# Shaping a minibinder against the CARD11 PDZ domain

A tryptophan projects from a helix in the PDZ domain of human caspase recruitment domain-containing protein 11 (CARD11), with glutamates and arginines nearby. This site was the target for a series of mutants of a 66-residue minibinder.

Target sequence: QHTTLNGDSLTSQLTLLGGNARGSFVHSVKPGSLAEKAGLREGHQLLLLEGCIRGERQSVPLDTCTKEEAHWTIQRCSGPVTLHYKVNH

Starting binder: PSEREREKRRQRWAFKRFLVPLAIRIIRAFHERNPGASDGALEALYSAIDAALDRLEAMHDAMLNQ

This is the structural model for those sequences.
Amino acid sequence: QHTTLNGDSLTSQLTLLGGNARGSFVHSVKPGSLAEKAGLREGHQLLLLEGCIRGERQSVPLDTCTKEEAHWTIQRCSGPVTLHYKVNH
Amino acid sequence: PSEREREKRRQRWAFKRFLVPLAIRIIRAFHERNPGASDGALEALYSAIDAALDRLEAMHDAMLNQ
Repeated sequence: QHTTLNGDSLTSQLTLLGGNARGSFVHSVKPGSLAEKAGLREGHQLLLLEGCIRGERQSVPLDTCTKEEAHWTIQRCSGPVTLHYKVNH
Repeated sequence: PSEREREKRRQRWAFKRFLVPLAIRIIRAFHERNPGASDGALEALYSAIDAALDRLEAMHDAMLNQ
């Protein structure tokens, strides 16, 4: 699954969960936010980010990132960001 | 634009794309060595990385324009 959101406000709409192992997951989603309306939910595993970072279109695999790596990536996006994710059980 | 100029643009784009995975690897290495780092220490690292990437892009651009 995937959704496209404005990256400028994305860090205010959700928080991430990750441990010492690789893998980035949605920890919380701000109620009423565009991220919630786009279908992002707690527990979704982030797989891939597509967006503009440092003036260049990037495609960053988030399933190999820790929370800190994913946070830097999301924080540095400008404009539209497409997040690919899946529901883990 | 000539084929040479198109190749320079591809090399410039490839280099800029390489810098993002490099930054991510640096962040991981820092966190592995400093798992208790404060939010302030992480933000300082992020700023240092941004400055380093800016310098690398400038050096690469200068090399391509020689």

No affinity was measured for any of these designs, and every structure and outcome below is a computed prediction. Each mutant was built from and compared with the baseline, the best design up to that point.

At the start, binder helix 1 ran from the target's strand residues E56 and Q58 to its helical residues E68, E69 and W72. Binder helix 2 placed Y46 against W72 and turned acidic side chains toward the target's R54 and R76.

## The W72 patch and the R76 edge

The first mutation, A23M, lengthened an alanine in binder helix 1 that rested against target W72. The mutant ranked worse than the baseline and could not be placed reliably on the target. A plausible reading is that the helix lay too close to the indole ring to leave room for methionine.

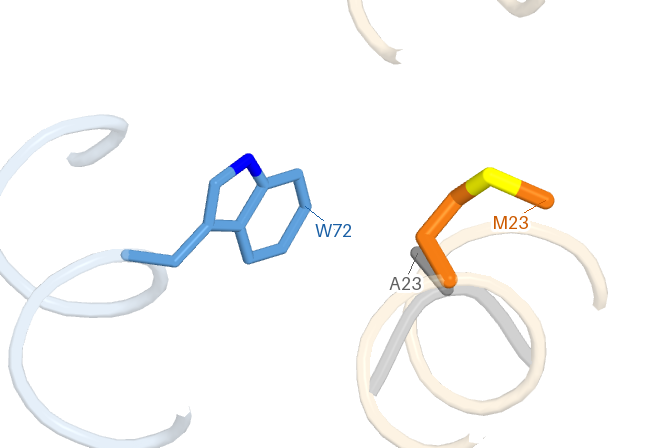
A23M beside target W72, with the old side chain in gray, the new one in orange and the target residue in blue. The close-ups each come from a single predicted structure, whose polar contacts are dashed; the text counts only contacts that most of the models share.

I27E, L42E and E43L came together. Binder I27 had lain against target E68, E69 and W72, while on helix 2, L42 only grazed E68 and E43 brushed H71 and Q75. Predicted binding was reduced, and no dependable model of the complex emerged. New carboxylates beside the target's glutamates may have been repelled, although no single mutation could be blamed.

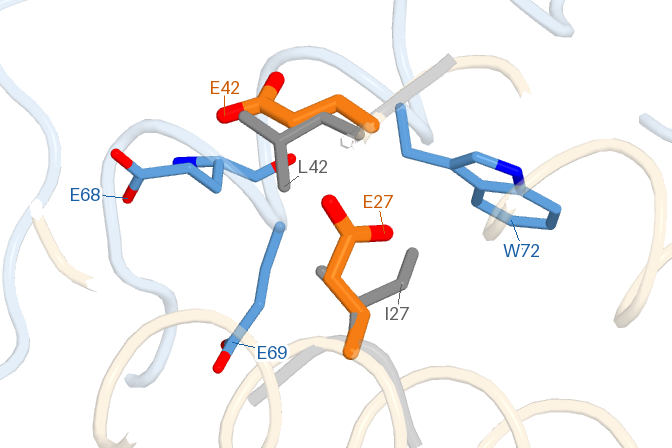
I27E and L42E near target E68, E69 and W72, with the mutant laid onto the earlier design's pose.

Another mutant combined K16S, S47Q and D50W. Binder K16 had formed a salt bridge with target E56, and D50 had formed one with target R76, which S47 scarcely reached. The combination was predicted to be deleterious. Its binding mode was uncertain, so the lost charge pairs and the bulk of tryptophan remained only candidate explanations.

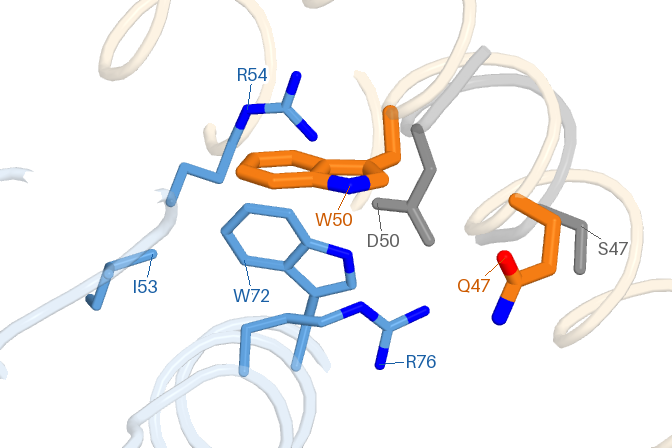
D50W and S47Q with target I53, R54, W72 and R76, with the mutant superimposed on the earlier design's pose.

## From E56 to the target helix

W13S replaced a large aromatic residue in binder helix 1 that had leaned on target E56. This mutant ranked far better and became the baseline. S13 formed a hydrogen bond with E56. Nearby, binder R17 settled against E56, gave up its hydrogen bond to the backbone of target R57, and used its own backbone to bond with Q58. A small hydroxyl side chain probably suited the carboxylate better than a bulky ring did, and may have let the helix sit more comfortably along the strand.

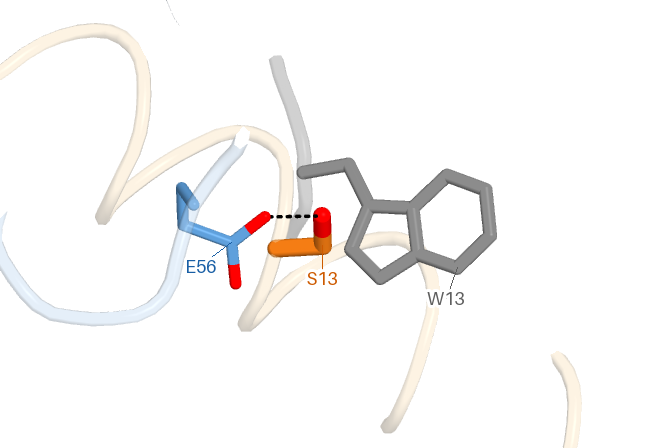
W13S next to target E56.

With S13 in place, A23L, I24Y and Y46E changed binder residues that all touched target W72. I24 also contacted target E69, and Y46 was hydrogen-bonded to the backbone of E68. The result was predicted to bind far worse, with no trustworthy placement on the target. Crowding W72 from helix 1 while removing its aromatic partner on helix 2 could explain this, but the effects were not separated.

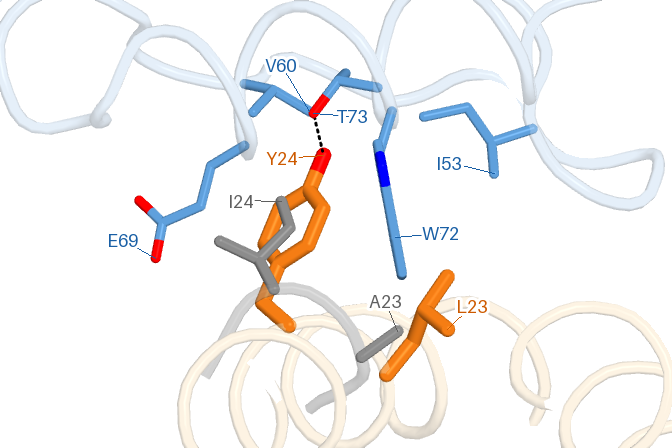
I24Y and A23L among target I53, V60, E69, W72 and T73.

I27T put a smaller, more polar residue where the binder's isoleucine had met target E68, E69 and W72. The mutation was predicted to be neutral and was not kept. Threonine only skimmed those residues, but binder I24 gained contact with target V60, Y46 a hydrogen bond to H71, and D50 a salt bridge to R54. These adjustments may have offset the looser fit.

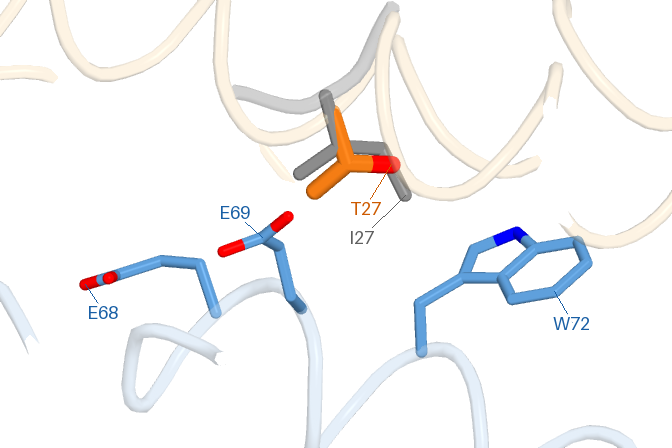
I27T facing target E68, E69 and W72.

## The loops bearing R54 and T64

In binder helix 2, L53Y enlarged a leucine that lay along target R54. It ranked worse. Tyrosine still touched R54, so the contacts did not explain the loss, though a rigid ring may have fitted this space less well than an aliphatic chain.

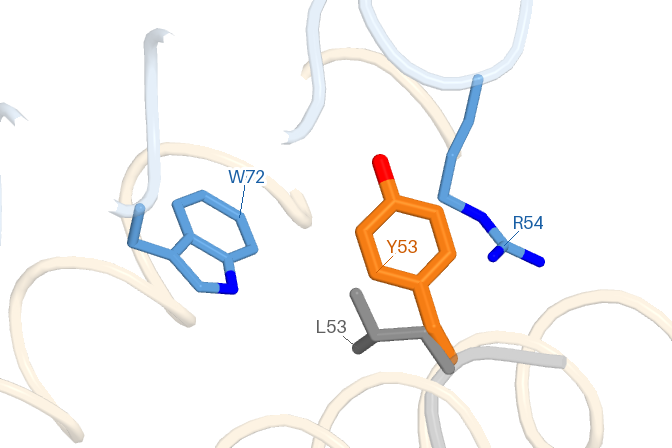
L53Y with target R54 and W72.

R28I, L53E and D54R redistributed charge across both binder helices. R28 had made a salt bridge with target E69 and a hydrogen bond to the backbone of T64, while touching the like-charged R22. Binder L53 and D54 had both engaged target R54, the latter through a salt bridge. Predicted binding was greatly reduced.

I28 touched target E68 and E69 without the arginine's polar bonds. E53 paired with target R54 and R76, but the binder's new R54 faced the positive charge of the target's R54. Binder R17 also lost its hold on E56 and Q58, and I27 its contact with E69. The new salt bridges apparently could not repay these combined costs.

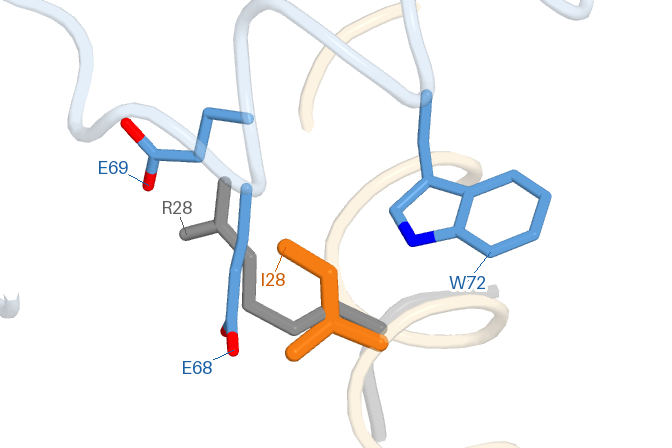
R28I near target E68, E69 and W72, with the old binder laid onto the new pose.

## Between E69 and W72

I24L moved the branch point of a helix 1 side chain that sat against target E69 and W72. The mutation was predicted to be beneficial, and L24 joined S13 in the baseline. Leucine kept the same partners, while binder L42 came into contact with target E68. The gain probably reflected a better-fitting shape, perhaps helped by leucine's greater preference for helices.

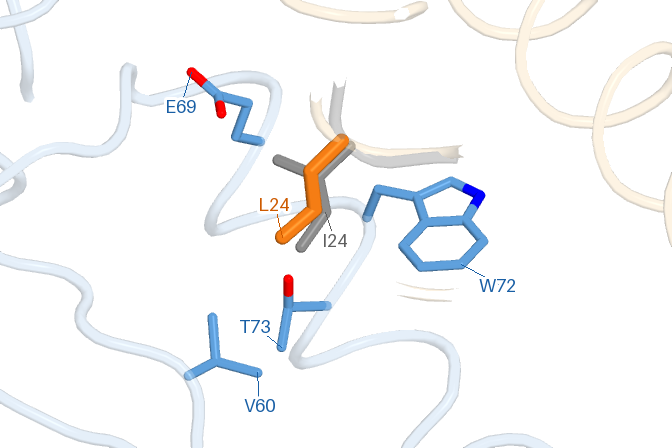
I24L surrounded by target V60, E69, W72 and T73.

L24P then exchanged that leucine, with its contacts to target E69 and W72, for proline. The mutant was predicted to bind worse. Proline reached both residues, and binder V20 and D50 gained contacts with target R54, as did H31 through a hydrogen bond with E68, but L42 lost touch with E68. Because proline lacks the backbone NH needed for helical hydrogen bonding, strain in helix 1 was a likely cause.

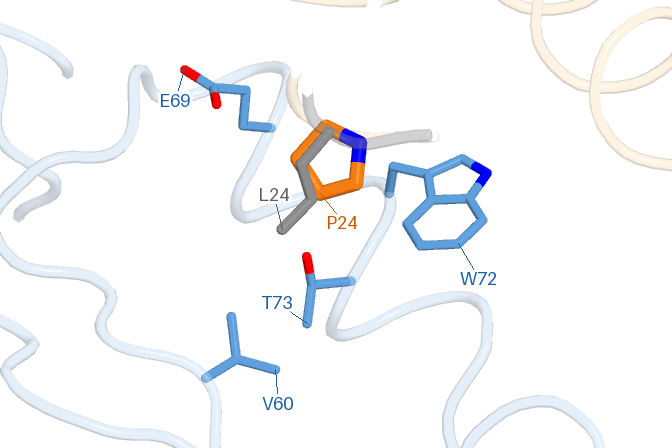
L24P with target V60, E69, W72 and T73.

## Along the binder's second helix

S47Q, this time alone, altered a binder serine that had no consistent partner on the target. Predicted binding was essentially unchanged, and the baseline kept serine. Glutamine found no lasting contact either, which suggested that the position lay outside the working interface.

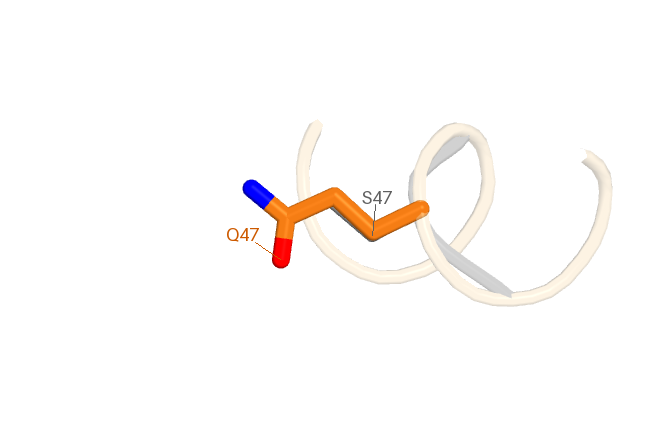
S47Q, with no target residue near enough to be drawn.

L53Y returned in the L24 background, where binder L53 touched target W72 as well as R54. Here it ranked far worse. Tyrosine retained only the R54 contact, and on helix 1, K16 lost its salt bridge to target E56 and R17 no longer rested against that residue. The larger ring may have shifted the binder enough to disturb the other helix.

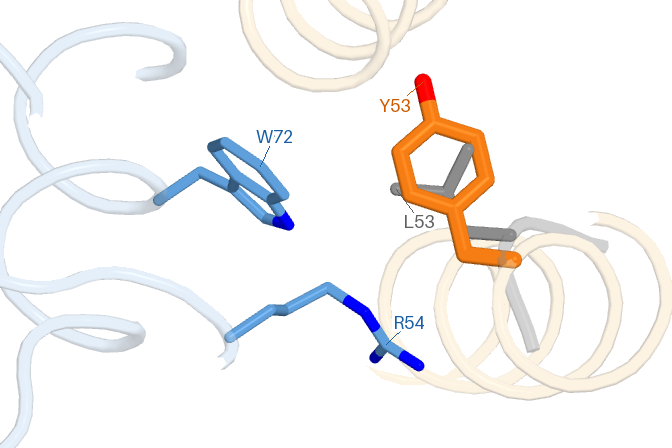
L53Y beside target R54 and W72.

## The basic side chains of helix 1

K16R swapped one positive residue for another where the binder's lysine lay against target E56 and formed a salt bridge with it. The mutant ranked about level with the baseline and was set aside. Arginine stayed in contact with E56 without the salt bridge, implying that this particular bond was dispensable.

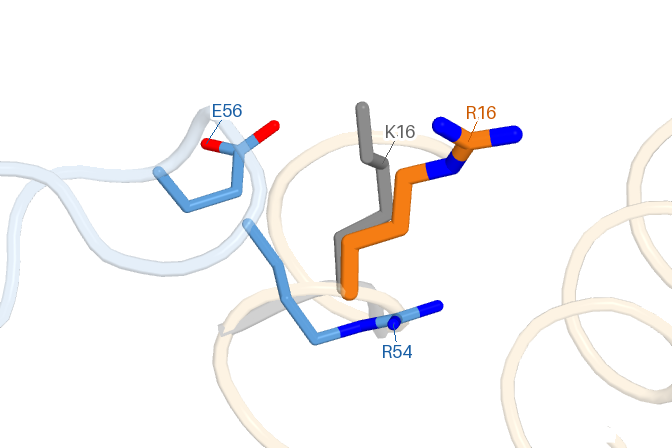
K16R near target R54 and E56.

K16E reversed the charge of the same E56-paired lysine. This change was predicted to be deleterious. Glutamate still touched target E56, but binder R17 no longer lay against E56 or made its backbone bond to Q58. Read alongside K16R, this suggested that avoiding repulsion from E56 mattered more than holding an exact salt bridge.

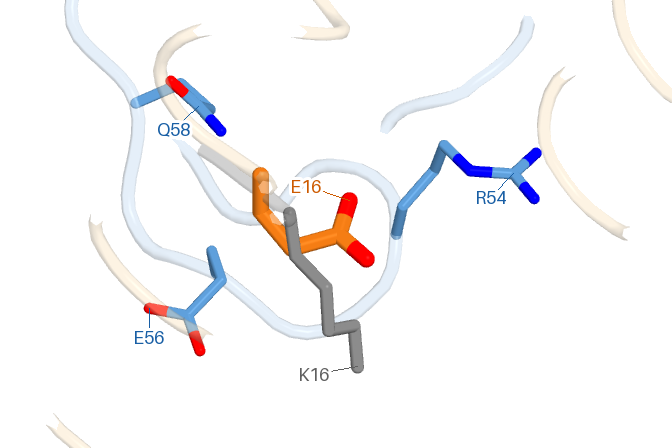
K16E with target R54, E56 and Q58.

Farther along the helix, R28K shortened the binder arginine that paired with target E69 and bonded to the backbone of T64. Its predicted effect was neutral, so R28 stayed. Lysine reproduced those interactions, and binder H31 gained contact with target T66 and a hydrogen bond to E68. Either long, positive side chain seemed able to serve here.

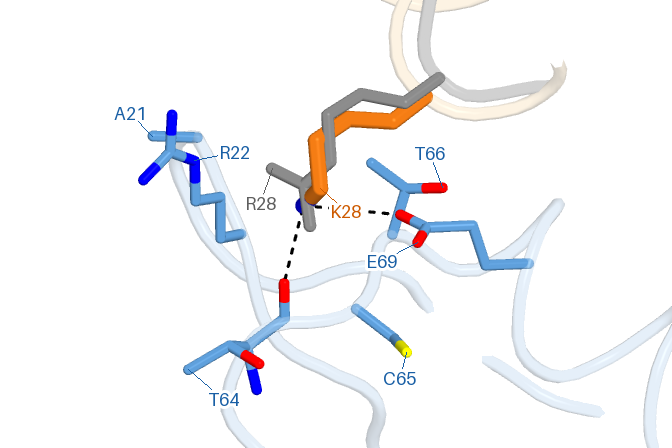
R28K among target A21, R22, T64, C65, T66 and E69.

## Across both binder helices

R17S, L42Y and D50E were introduced together. Binder R17 had formed a salt bridge with target E56 and a backbone hydrogen bond with Q58, L42 had touched E68, and D50 had paired with R76. Predicted binding was improved, and all three mutations entered the baseline.

S17 gave up E56 but kept the bond to Q58, which did not involve its side chain, and Y42 lay against E68. The longer E50 bridged target R54 and R76 and hydrogen-bonded to W72. Binder V20 also reached W72, while H31 moved from target E68 to T66. Glutamate's extra reach may have helped, but no mutant isolated the source of the gain.

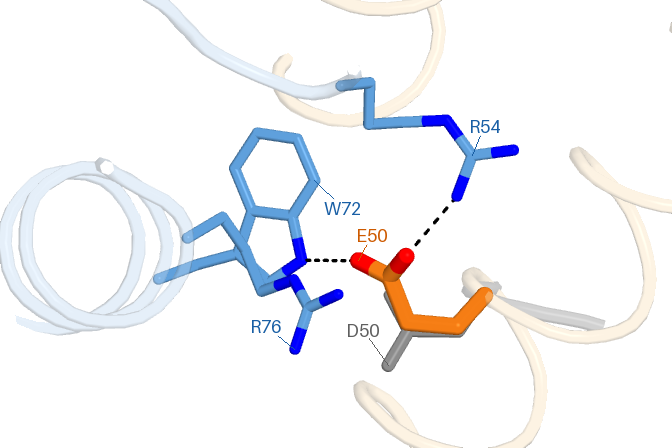
D50E with target R54, W72 and R76.

E50R reversed the charge of the binder glutamate that linked target R54, W72 and R76. The mutant ranked about the same, and E50 was retained. Arginine lost those links and sat near the positive R76. Binder K16 traded its E56 salt bridge for a bond to the backbone of target R54, S17 lost its bond to Q58, and V20 parted from W72. The contacts did not explain this tolerance, which cautioned against crediting E50 alone for the preceding gain.

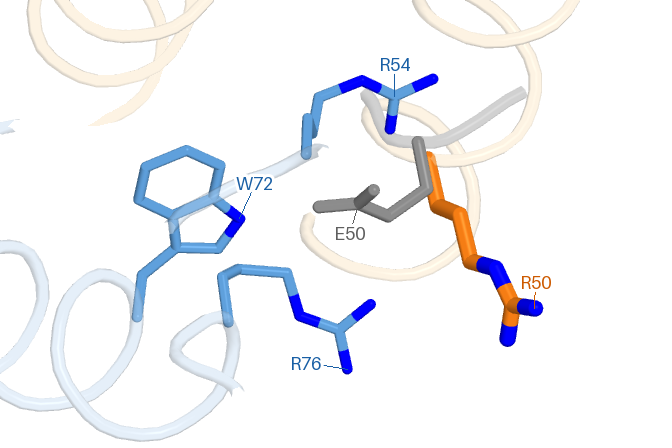
E50R facing target R54, W72 and R76.

S17R, V20P and L53I made up another mutant. Binder S17 had bonded through its backbone to target Q58, V20 had nestled against I53, Q58 and W72, and L53 had touched R54. Together they were predicted to be neutral and were not carried forward. P20 and the binder's I53 kept their predecessors' partners, while R17 regained a salt bridge to target E56 as K16 lost its own. One charge pair may have stood in for the other, although opposing effects could have been hidden in the combination.

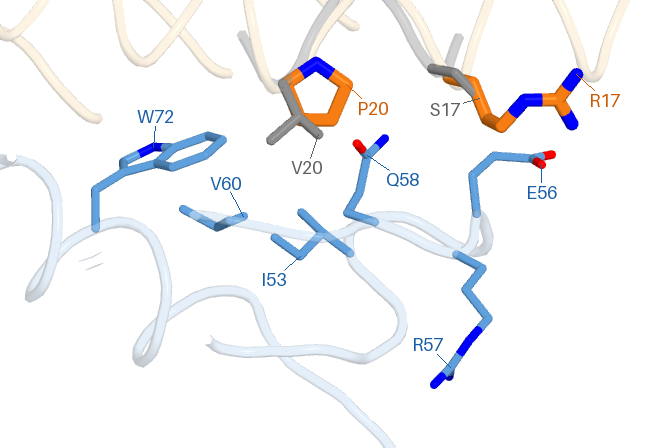
V20P and S17R near target I53, E56, R57, Q58, V60 and W72.

S13N, I27R and Y46F spanned the interface. Binder S13 had hydrogen-bonded to target E56, I27 had fitted against E68, E69 and W72, and Y46 had touched W72 while bonding to the backbone of E68. The mutant ranked far worse and yielded no reliable binding geometry. Phenylalanine's missing hydroxyl, a long charged residue at position 27 or a changed fit at E56 could each have contributed.

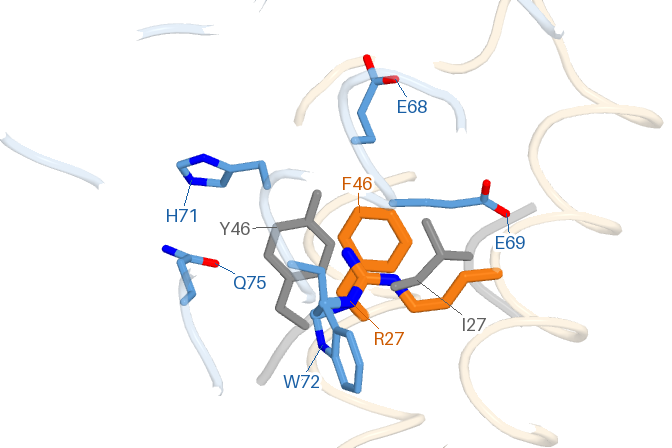
I27R and Y46F with target E68, E69, H71, W72 and Q75.

## The whole interface

The best design overall carried W13S, R17S, I24L, L42Y and D50E. It ranked far better than the start, and its interface was predicted with confidence.

Final binder: PSEREREKRRQRSAFKSFLVPLALRIIRAFHERNPGASDGAYEALYSAIEAALDRLEAMHDAMLNQ

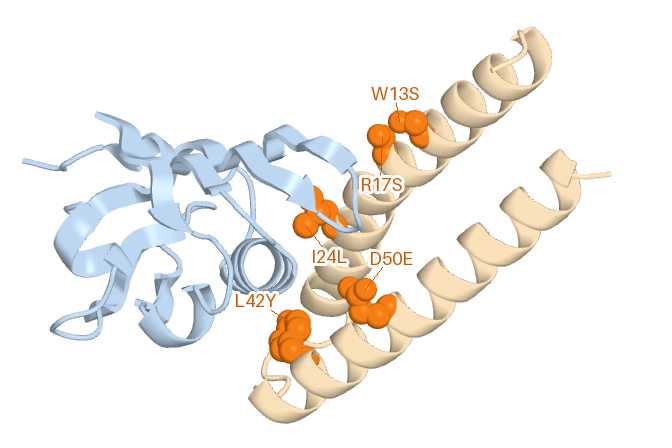
The final complex, with the target in pale blue, the binder in pale orange and the side chains that differ from the start as orange spheres.

The predictions favored a close, largely nonpolar fit around target W72, supplied by binder V20, A23, L24, I27 and Y46. Alanine was preferred to methionine at position 23, and leucine to isoleucine or proline at 24. Position 27 tolerated threonine. Mutants that put a charge there or replaced Y46 ranked worse, though always with other mutations present.

Near target E56, the predictions favored a small hydrogen-bonding serine at binder position 13 and lysine or arginine at 16, while either serine or arginine at 17 could offer its backbone to Q58. Target E69 and the T64 backbone were served by either basic residue at 28. On helix 2, Y42 rested against target E68, an aliphatic residue at 53 lay along R54, and the acidic E50, D54 and E57 faced the target's arginines, although a negative charge at 50 was not required. The clearest things to avoid for predicted binding were bulk at positions 13 and 23, an acid at 16, proline at 24 and tyrosine at 53.